Antibody variants against L-rhamnose mutarotase

The target is L-rhamnose mutarotase from Burkholderia ambifaria. Its site combines a loop, a neighbouring strand, helical surfaces and a hydrophobic pocket. Every structure and binding effect here is a computer prediction, not a measurement.

Target sequence: METIAFRMRLHPGKRDEYRRRHDAIWPELADALRAAGISDYWIFLDEDTHHLFAVLKRPIGHRIAQLAETDVMRRWWAYMADLMATGPDGRPVEKSLEPMFHLE

Starting antibody Fv: VH: QVQLVQSGAEVKKPGASVKVSCKASGYTYTNLVINWVRQAPGQGLEWMGWINIKSGDTDYAQKVQGRVTMTADTSTSTAYMDLRSLRSDDTAVYYCARFISVKDSPNGNVWGQGTTVTVSS VL: DIVMTQTPLSLSVTPGQPASISCKSSQSQDYVFRPDGLYWYLQKPGQPPQLLIYEVSKRASGVPDRFSGSGSGTDFTLKISRVEAEDVGIYYCMQVSNDTATFGQGTKVEIK

Predicted starting complex, target first:
Amino acid sequence: METIAFRMRLHPGKRDEYRRRHDAIWPELADALRAAGISDYWIFLDEDTHHLFAVLKRPIGHRIAQLAETDVMRRWWAYMADLMATGPDGRPVEKSLEPMFHLE
Amino acid sequence: QVQLVQSGAEVKKPGASVKVSCKASGYTYTNLVINWVRQAPGQGLEWMGWINIKSGDTDYAQKVQGRVTMTADTSTSTAYMDLRSLRSDDTAVYYCARFISVKDSPNGNVWGQGTTVTVSS
Amino acid sequence: DIVMTQTPLSLSVTPGQPASISCKSSQSQDYVFRPDGLYWYLQKPGQPPQLLIYEVSKRASGVPDRFSGSGSGTDFTLKISRVEAEDVGIYYCMQVSNDTATFGQGTKVEIK
Repeated sequence: METIAFRMRLHPGKRDEYRRRHDAIWPELADALRAAGISDYWIFLDEDTHHLFAVLKRPIGHRIAQLAETDVMRRWWAYMADLMATGPDGRPVEKSLEPMFHLE
Repeated sequence: QVQLVQSGAEVKKPGASVKVSCKASGYTYTNLVINWVRQAPGQGLEWMGWINIKSGDTDYAQKVQGRVTMTADTSTSTAYMDLRSLRSDDTAVYYCARFISVKDSPNGNVWGQGTTVTVSS
Repeated sequence: DIVMTQTPLSLSVTPGQPASISCKSSQSQDYVFRPDGLYWYLQKPGQPPQLLIYEVSKRASGVPDRFSGSGSGTDFTLKISRVEAEDVGIYYCMQVSNDTATFGQGTKVEIK
């Protein structure tokens, strides 16, 4: 089991809508995330910079790459794209973060 | 289905500017990002930058940074690429293109027909 | 900026024989959820590029199954299992990152 983190970026002024959509997360998506092995998934907002910091746990042998290929995950990304900073392909930007400290 | 239609060929002198348009039509609800790619005669493809037509967000290739401005008119779904201080090595075919997004796969990749820009004395 | 290096730059193939084109990125993307934005295009003379492969290995609509893409990290490959006359042209890989896109130099494929 490993803990990983990455950041995304929210468009200014989109905090409440971002939260609302996740509070109403599609049951199919929640099930798919769990089936991929994801647990303890948190997303935090730094409102000053509009960065979203995601932290999650995944086991060895997780199926996150397969999740990325699913219809539900693609529909979710399309649904969320209008709130998020994106790049040349219109996908939300994503930057992996390096672990710096862990206290058990 | 998205279609991208570009403005016509341009002939310019060194030091002038050129503005190429790219009108998107036919498919409108997800990915509004237009990329600009050029190709000099006998050369490879060179990415120049992108613009989100809805938000106005842009980023430019380092090679053209400072000489290019990409803009959009949301009401007409039209993207523009303005290249200034033209040099003879800016002679190329200029394409606008939409790359595949998650919503539009596999049908979301669309290229305009190309706009020939010739820069000569 | 990412640099994409293609090899070979030119390839002559007997019809019906396989062809393989390599594309190497100067840096790995290492996304958690976002798939690698690695594309393969074919450009025929006087035409815009045609999409063959997106997201490393997925064929675009209408692309024959003799075209296949593979790879991960920094090393990617396009294979044509049986080259046909209509496959002649210049092949480009392209990688899309968070901010930019970068093309390889192109590989010219000809029939012997």

Numbering is sequential along each chain. Binder residues are marked heavy or light; unmarked residues are the target's. Initially, both chains meet the loop at P88 and D89, while light F33 occupies the pocket. Each trial is compared with the baseline, the best design so far.

Trial 1. How do heavy W50I and light Y39K affect binding?

Prediction: Slightly unfavourably; the baseline stays. Heavy I50 still rests against G87 and P88, but light K39 loses the tyrosine's faint contact with D89. Removing either aromatic ring may leave the loop less well covered.

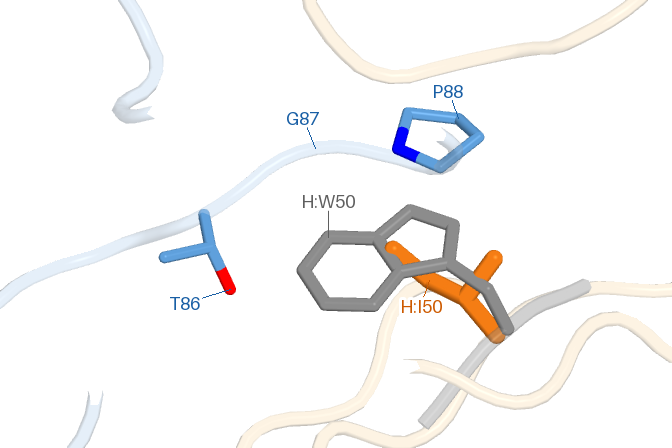
Heavy W50I near target T86, G87 and P88, with the old side chain overlaid in gray, the new in orange and the target in blue. These views use one predicted model apiece and draw its polar contacts as dashes; the text goes by what most predictions agree on, which may be fewer bonds.

Trial 2. Do heavy I100K, heavy K103S and light G37S make a weaker binder?

Prediction: Stronger, in fact, and this becomes the baseline. Light S37 supplies a hydroxyl that glycine lacks, and both it and light Y39 gain hydrogen bonds to D89. Heavy position 100 still grazes D89, and heavy 103 still meets A78. Satisfying the aspartate plausibly helps, though no swap is isolated.

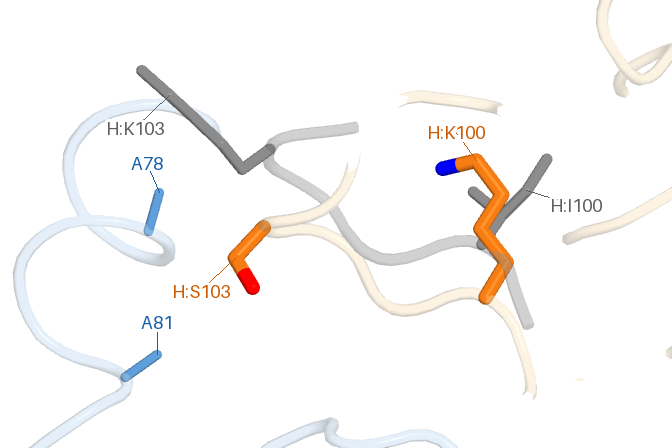
Heavy K103S and I100K, with target A78 and A81.

Trial 3. What do heavy K100N and light N98V do to the interaction?

Prediction: They loosen it greatly and are dropped. Light V98 keeps contact with V93 but cannot make asparagine's hydrogen bond to the E94 backbone. Heavy N100 removes a positive charge near D89. Either loss could matter.

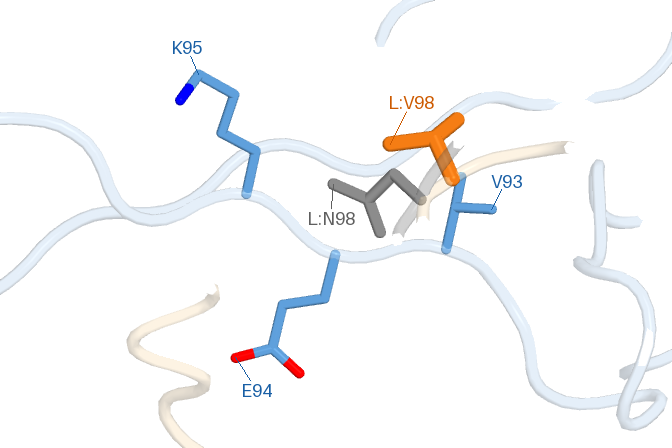
Light N98V beside target V93, E94 and K95.

Trial 4. What is the effect of heavy V33I and heavy V102F?

Prediction: Favourable; binding improves and both carry forward. Heavy F102 keeps valine's contacts with W77 and R91, and its backbone gains a hydrogen bond to R74. Heavy I33 stays against P88. The new bond may help, but the swaps cannot be judged separately.

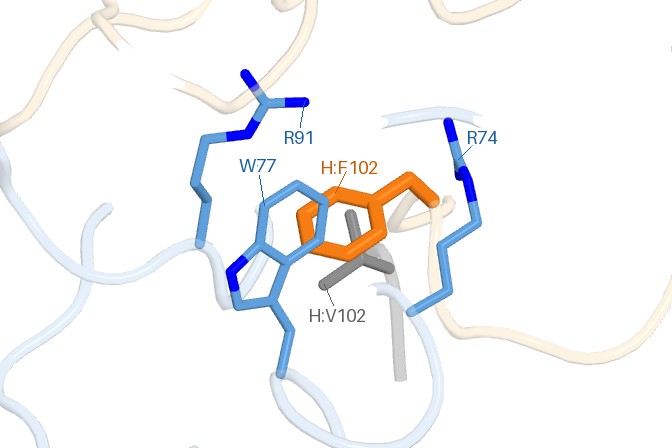
Heavy V102F with target R74, W77 and R91.

Trial 5. Would heavy S103W, light D36E and light D99I weaken binding?

Prediction: No, it is about equivalent, and the baseline stays. Heavy W103 reaches beyond A78 to R74, A81 and G90, while both light positions remain peripheral. Light R34 loses contact with R91, perhaps offsetting the tryptophan's wider coverage.

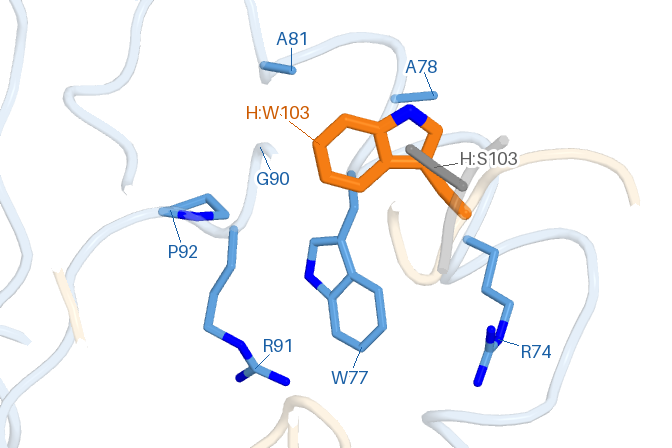
Heavy S103W among target R74, W77, A78, A81 and G90.

Trial 6. What happens to the interaction with heavy N31R, heavy W50V and light V32N?

Prediction: It loosens, so none is kept. The smaller heavy V50 loses G87, and heavy R31 remains marginal. Light N32 adds hydrogen bonds to E94 and S96 but sets a polar amide against hydrophobic I4 and F6, which may cost more than those bonds return.

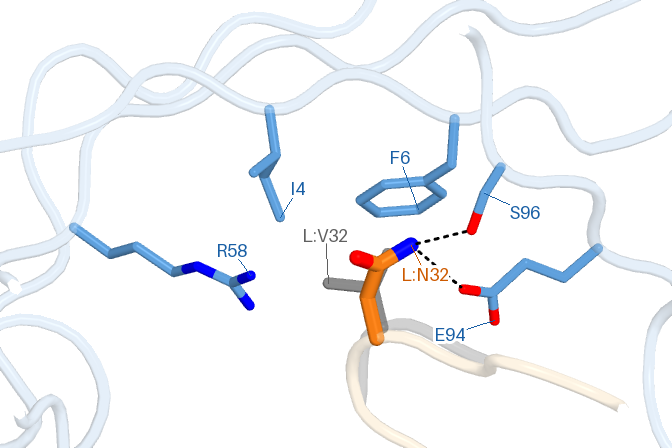
Light V32N with target I4, F6, E94 and S96.

Trial 7. How does heavy D57L affect binding?

Prediction: Very unfavourably; the baseline stands. Where aspartate only brushes H11, leucine lies against H11 and D82. Elsewhere, heavy I33 loses P88 and heavy F99 loses D89, suggesting that replacing the acid disturbs the hold on the loop.

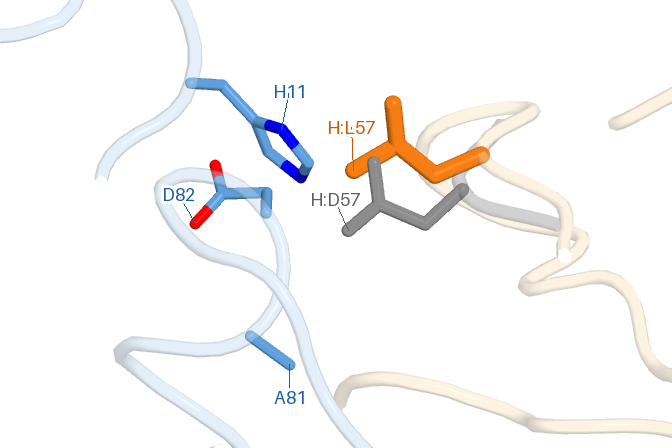
Heavy D57L overlaid near target H11, A81 and D82.

Trial 8. Is the binder weaker with heavy I33V, heavy F102G and light S37G?

Prediction: Yes, weaker, and the swaps are discarded. Heavy V33 keeps P88 and adds G90. Heavy G102 gives up the W77 contact, and light G37 loses hydrogen bonds to D89 and R91, making the two glycines the likelier causes.

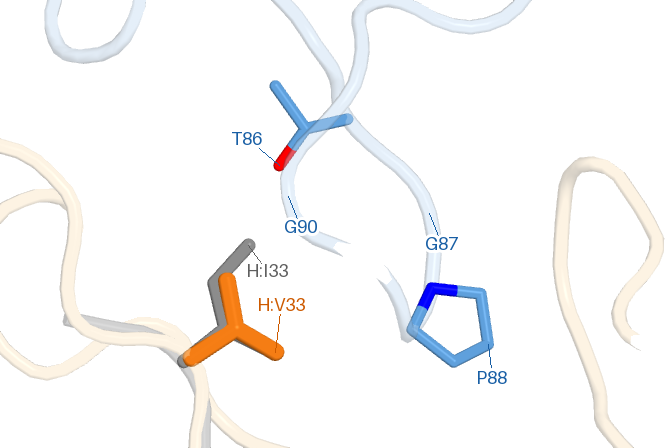
Heavy I33V overlaid near target T86, G87, P88 and G90.

Trial 9. What do heavy F102P, light S37G and light T100F do to the interaction?

Prediction: They loosen it; the baseline remains. Heavy P102 loses R74, W77 and R91, light G37 again forfeits serine's hydrogen bonds, and light position 100 still only skims P88. As in trial 8, the losses at heavy 102 and light 37 cannot be separated.

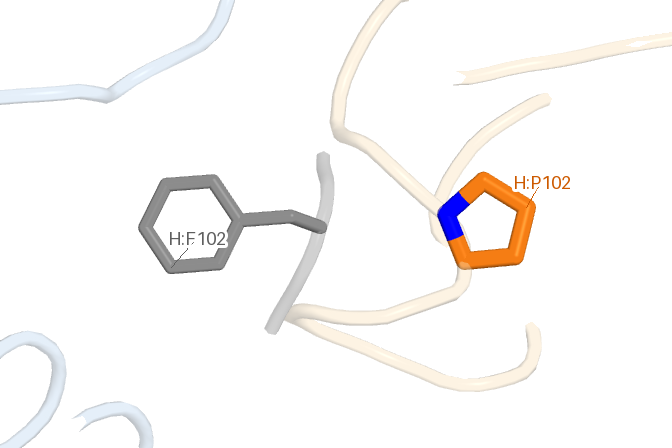
Heavy F102P overlaid, with no target residue close enough to draw.

Trial 10. What is the effect of heavy S101Y, light D30N and light T100H?

Prediction: Binding suffers greatly, and none carries forward. Both light positions keep their contacts. Heavy position 101 goes from grazing D89 to engaging R74, W77 and R91, while heavy F102 loses R91 and light F33 loses W77. The bulky tyrosine may displace these neighbours.

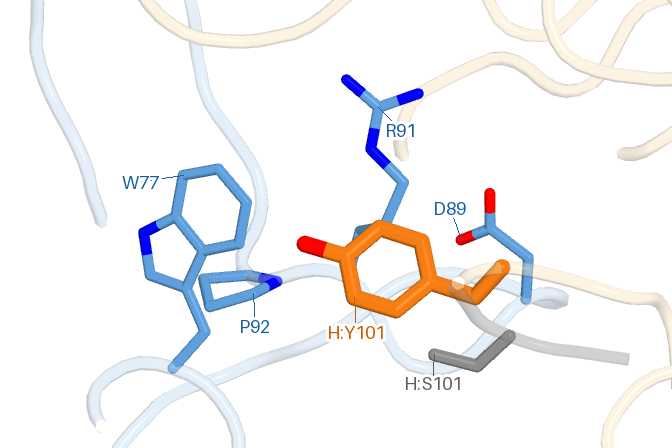
Heavy S101Y with target W77, D89, R91 and P92.

Trial 11. Do heavy W50Y and heavy F99H make a weaker binder?

Prediction: Yes, far weaker; the baseline stays. Heavy Y50 retains G87 and P88 and adds a hydrogen bond to the T86 backbone, but heavy H99 loses contact with D89. The smaller, more polar histidine may support the loop poorly, though either swap could be responsible.

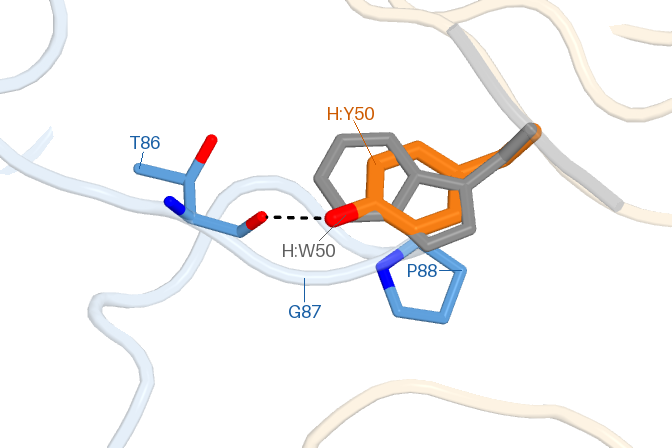
Heavy W50Y overlaid beside target T86, G87 and P88.

Trial 12. What do heavy N52H, heavy F102V and light R34L do to the interaction?

Prediction: They tighten it, giving a new baseline. Light L34 keeps W77, R91 and P92, trading a salt bridge with E94 for close contact and a backbone hydrogen bond. Neutral leucine may sit more comfortably beside positive R91. Heavy V102 still meets W77 and R91, and heavy H52 just reaches T86. No swap earns sole credit.

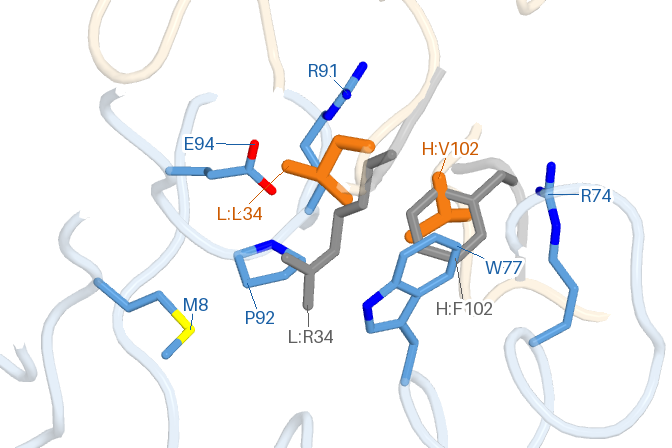
Light R34L and heavy F102V with target R74, W77, R91, P92 and E94.

Trial 13. How does heavy N31V affect binding?

Prediction: Binding is essentially unaltered, and the baseline stays. Valine rests against A81 as asparagine does, suggesting that this contact does not require a polar group.

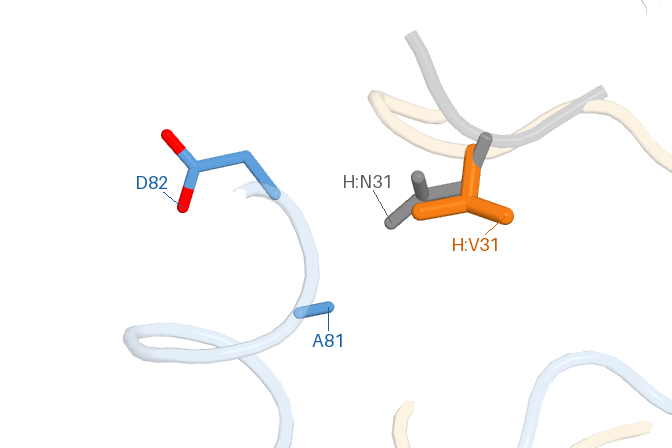
Heavy N31V beside target A81 and D82.

Trial 14. Would light S97D weaken binding?

Prediction: Not weaker, just comparable, and the swap is not adopted. Both side chains only graze G87 and P88, so the added charge probably stays exposed to water.

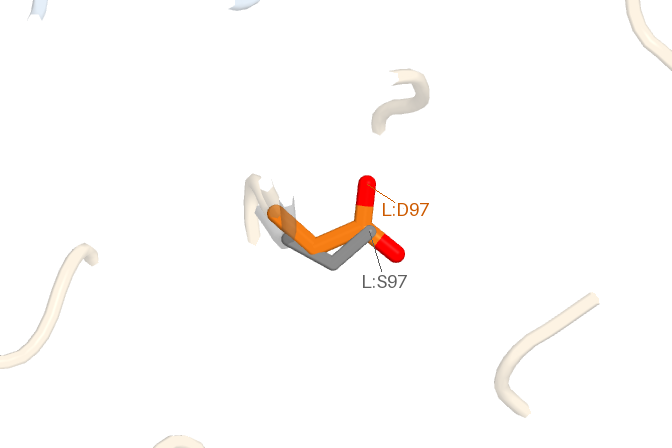
Light S97D, with no target residue close enough to draw.

Trial 15. What happens to the interaction with heavy K100I and light L34R?

Prediction: It loosens sharply; neither is kept. Light R34 gains a salt bridge to D89 but loses E94 and brings its positive charge close to R91. Heavy I100 removes the lysine near D89, and heavy N35 and F99 lose loop contacts. Repulsion and lost attraction may both contribute.

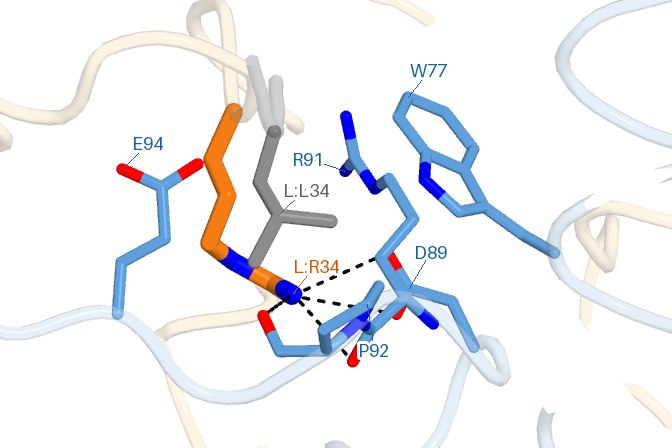
Light L34R with target W77, D89, R91, P92 and E94.

Trial 16. What is the effect of heavy I33V alone?

Prediction: Favourable; binding improves and the swap is kept. Both side chains meet P88. Heavy T30 gains D82 while light S37 loses R91, so the contacts do not clearly explain the result. It does suggest that this position drives neither trial 4's gain nor trial 8's loss.

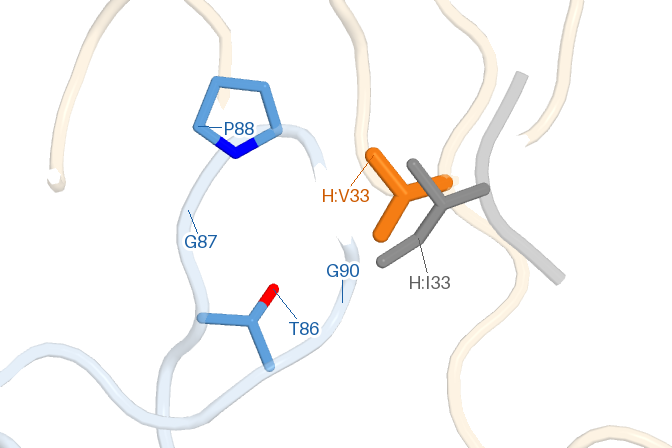
Heavy I33V with target T86, G87, P88 and G90.

Trial 16 gives the best design, predicted to bind far better than the start. It carries heavy N52H, I100K and K103S, and light R34L and G37S.

Final sequence: VH: QVQLVQSGAEVKKPGASVKVSCKASGYTYTNLVINWVRQAPGQGLEWMGWIHIKSGDTDYAQKVQGRVTMTADTSTSTAYMDLRSLRSDDTAVYYCARFKSVSDSPNGNVWGQGTTVTVSS VL: DIVMTQTPLSLSVTPGQPASISCKSSQSQDYVFLPDSLYWYLQKPGQPPQLLIYEVSKRASGVPDRFSGSGSGTDFTLKISRVEAEDVGIYYCMQVSNDTATFGQGTKVEIK

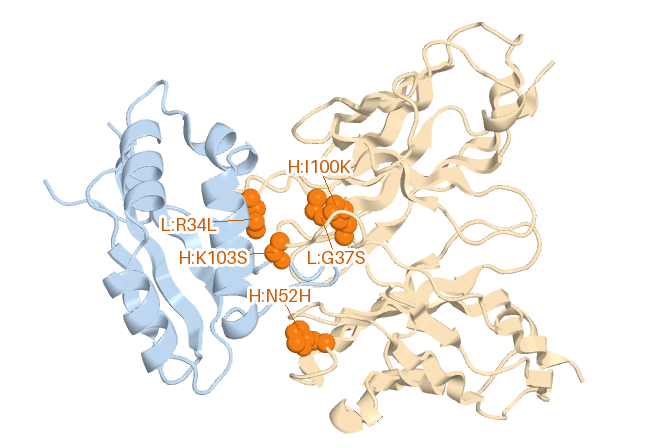
The final complex, with the target pale blue, the binder pale orange and side chains differing from the start as orange spheres.

The predictions favour enclosing the target's P88 and D89 with aromatic heavy W50 and F99, compact heavy V33, and hydrogen bonds from heavy N35, light S37 and light Y39, with positive heavy K100 nearby. They favour hydrophobic light V32 and F33 at the pocket around F6, and light L34 and heavy valine or phenylalanine at 102 against W77 and R91. Light N98 supplies an amide for the E94 backbone, and acidic heavy D57 pairs with R9 in the final model.

They disfavour leucine at heavy 57. Less certainly, because these swaps come in groups, they disfavour small aliphatic residues at heavy 50, histidine at heavy 99, bulk at heavy 101, glycine or proline at heavy 102, an amide at light 32, arginine at light 34 and glycine at light 37.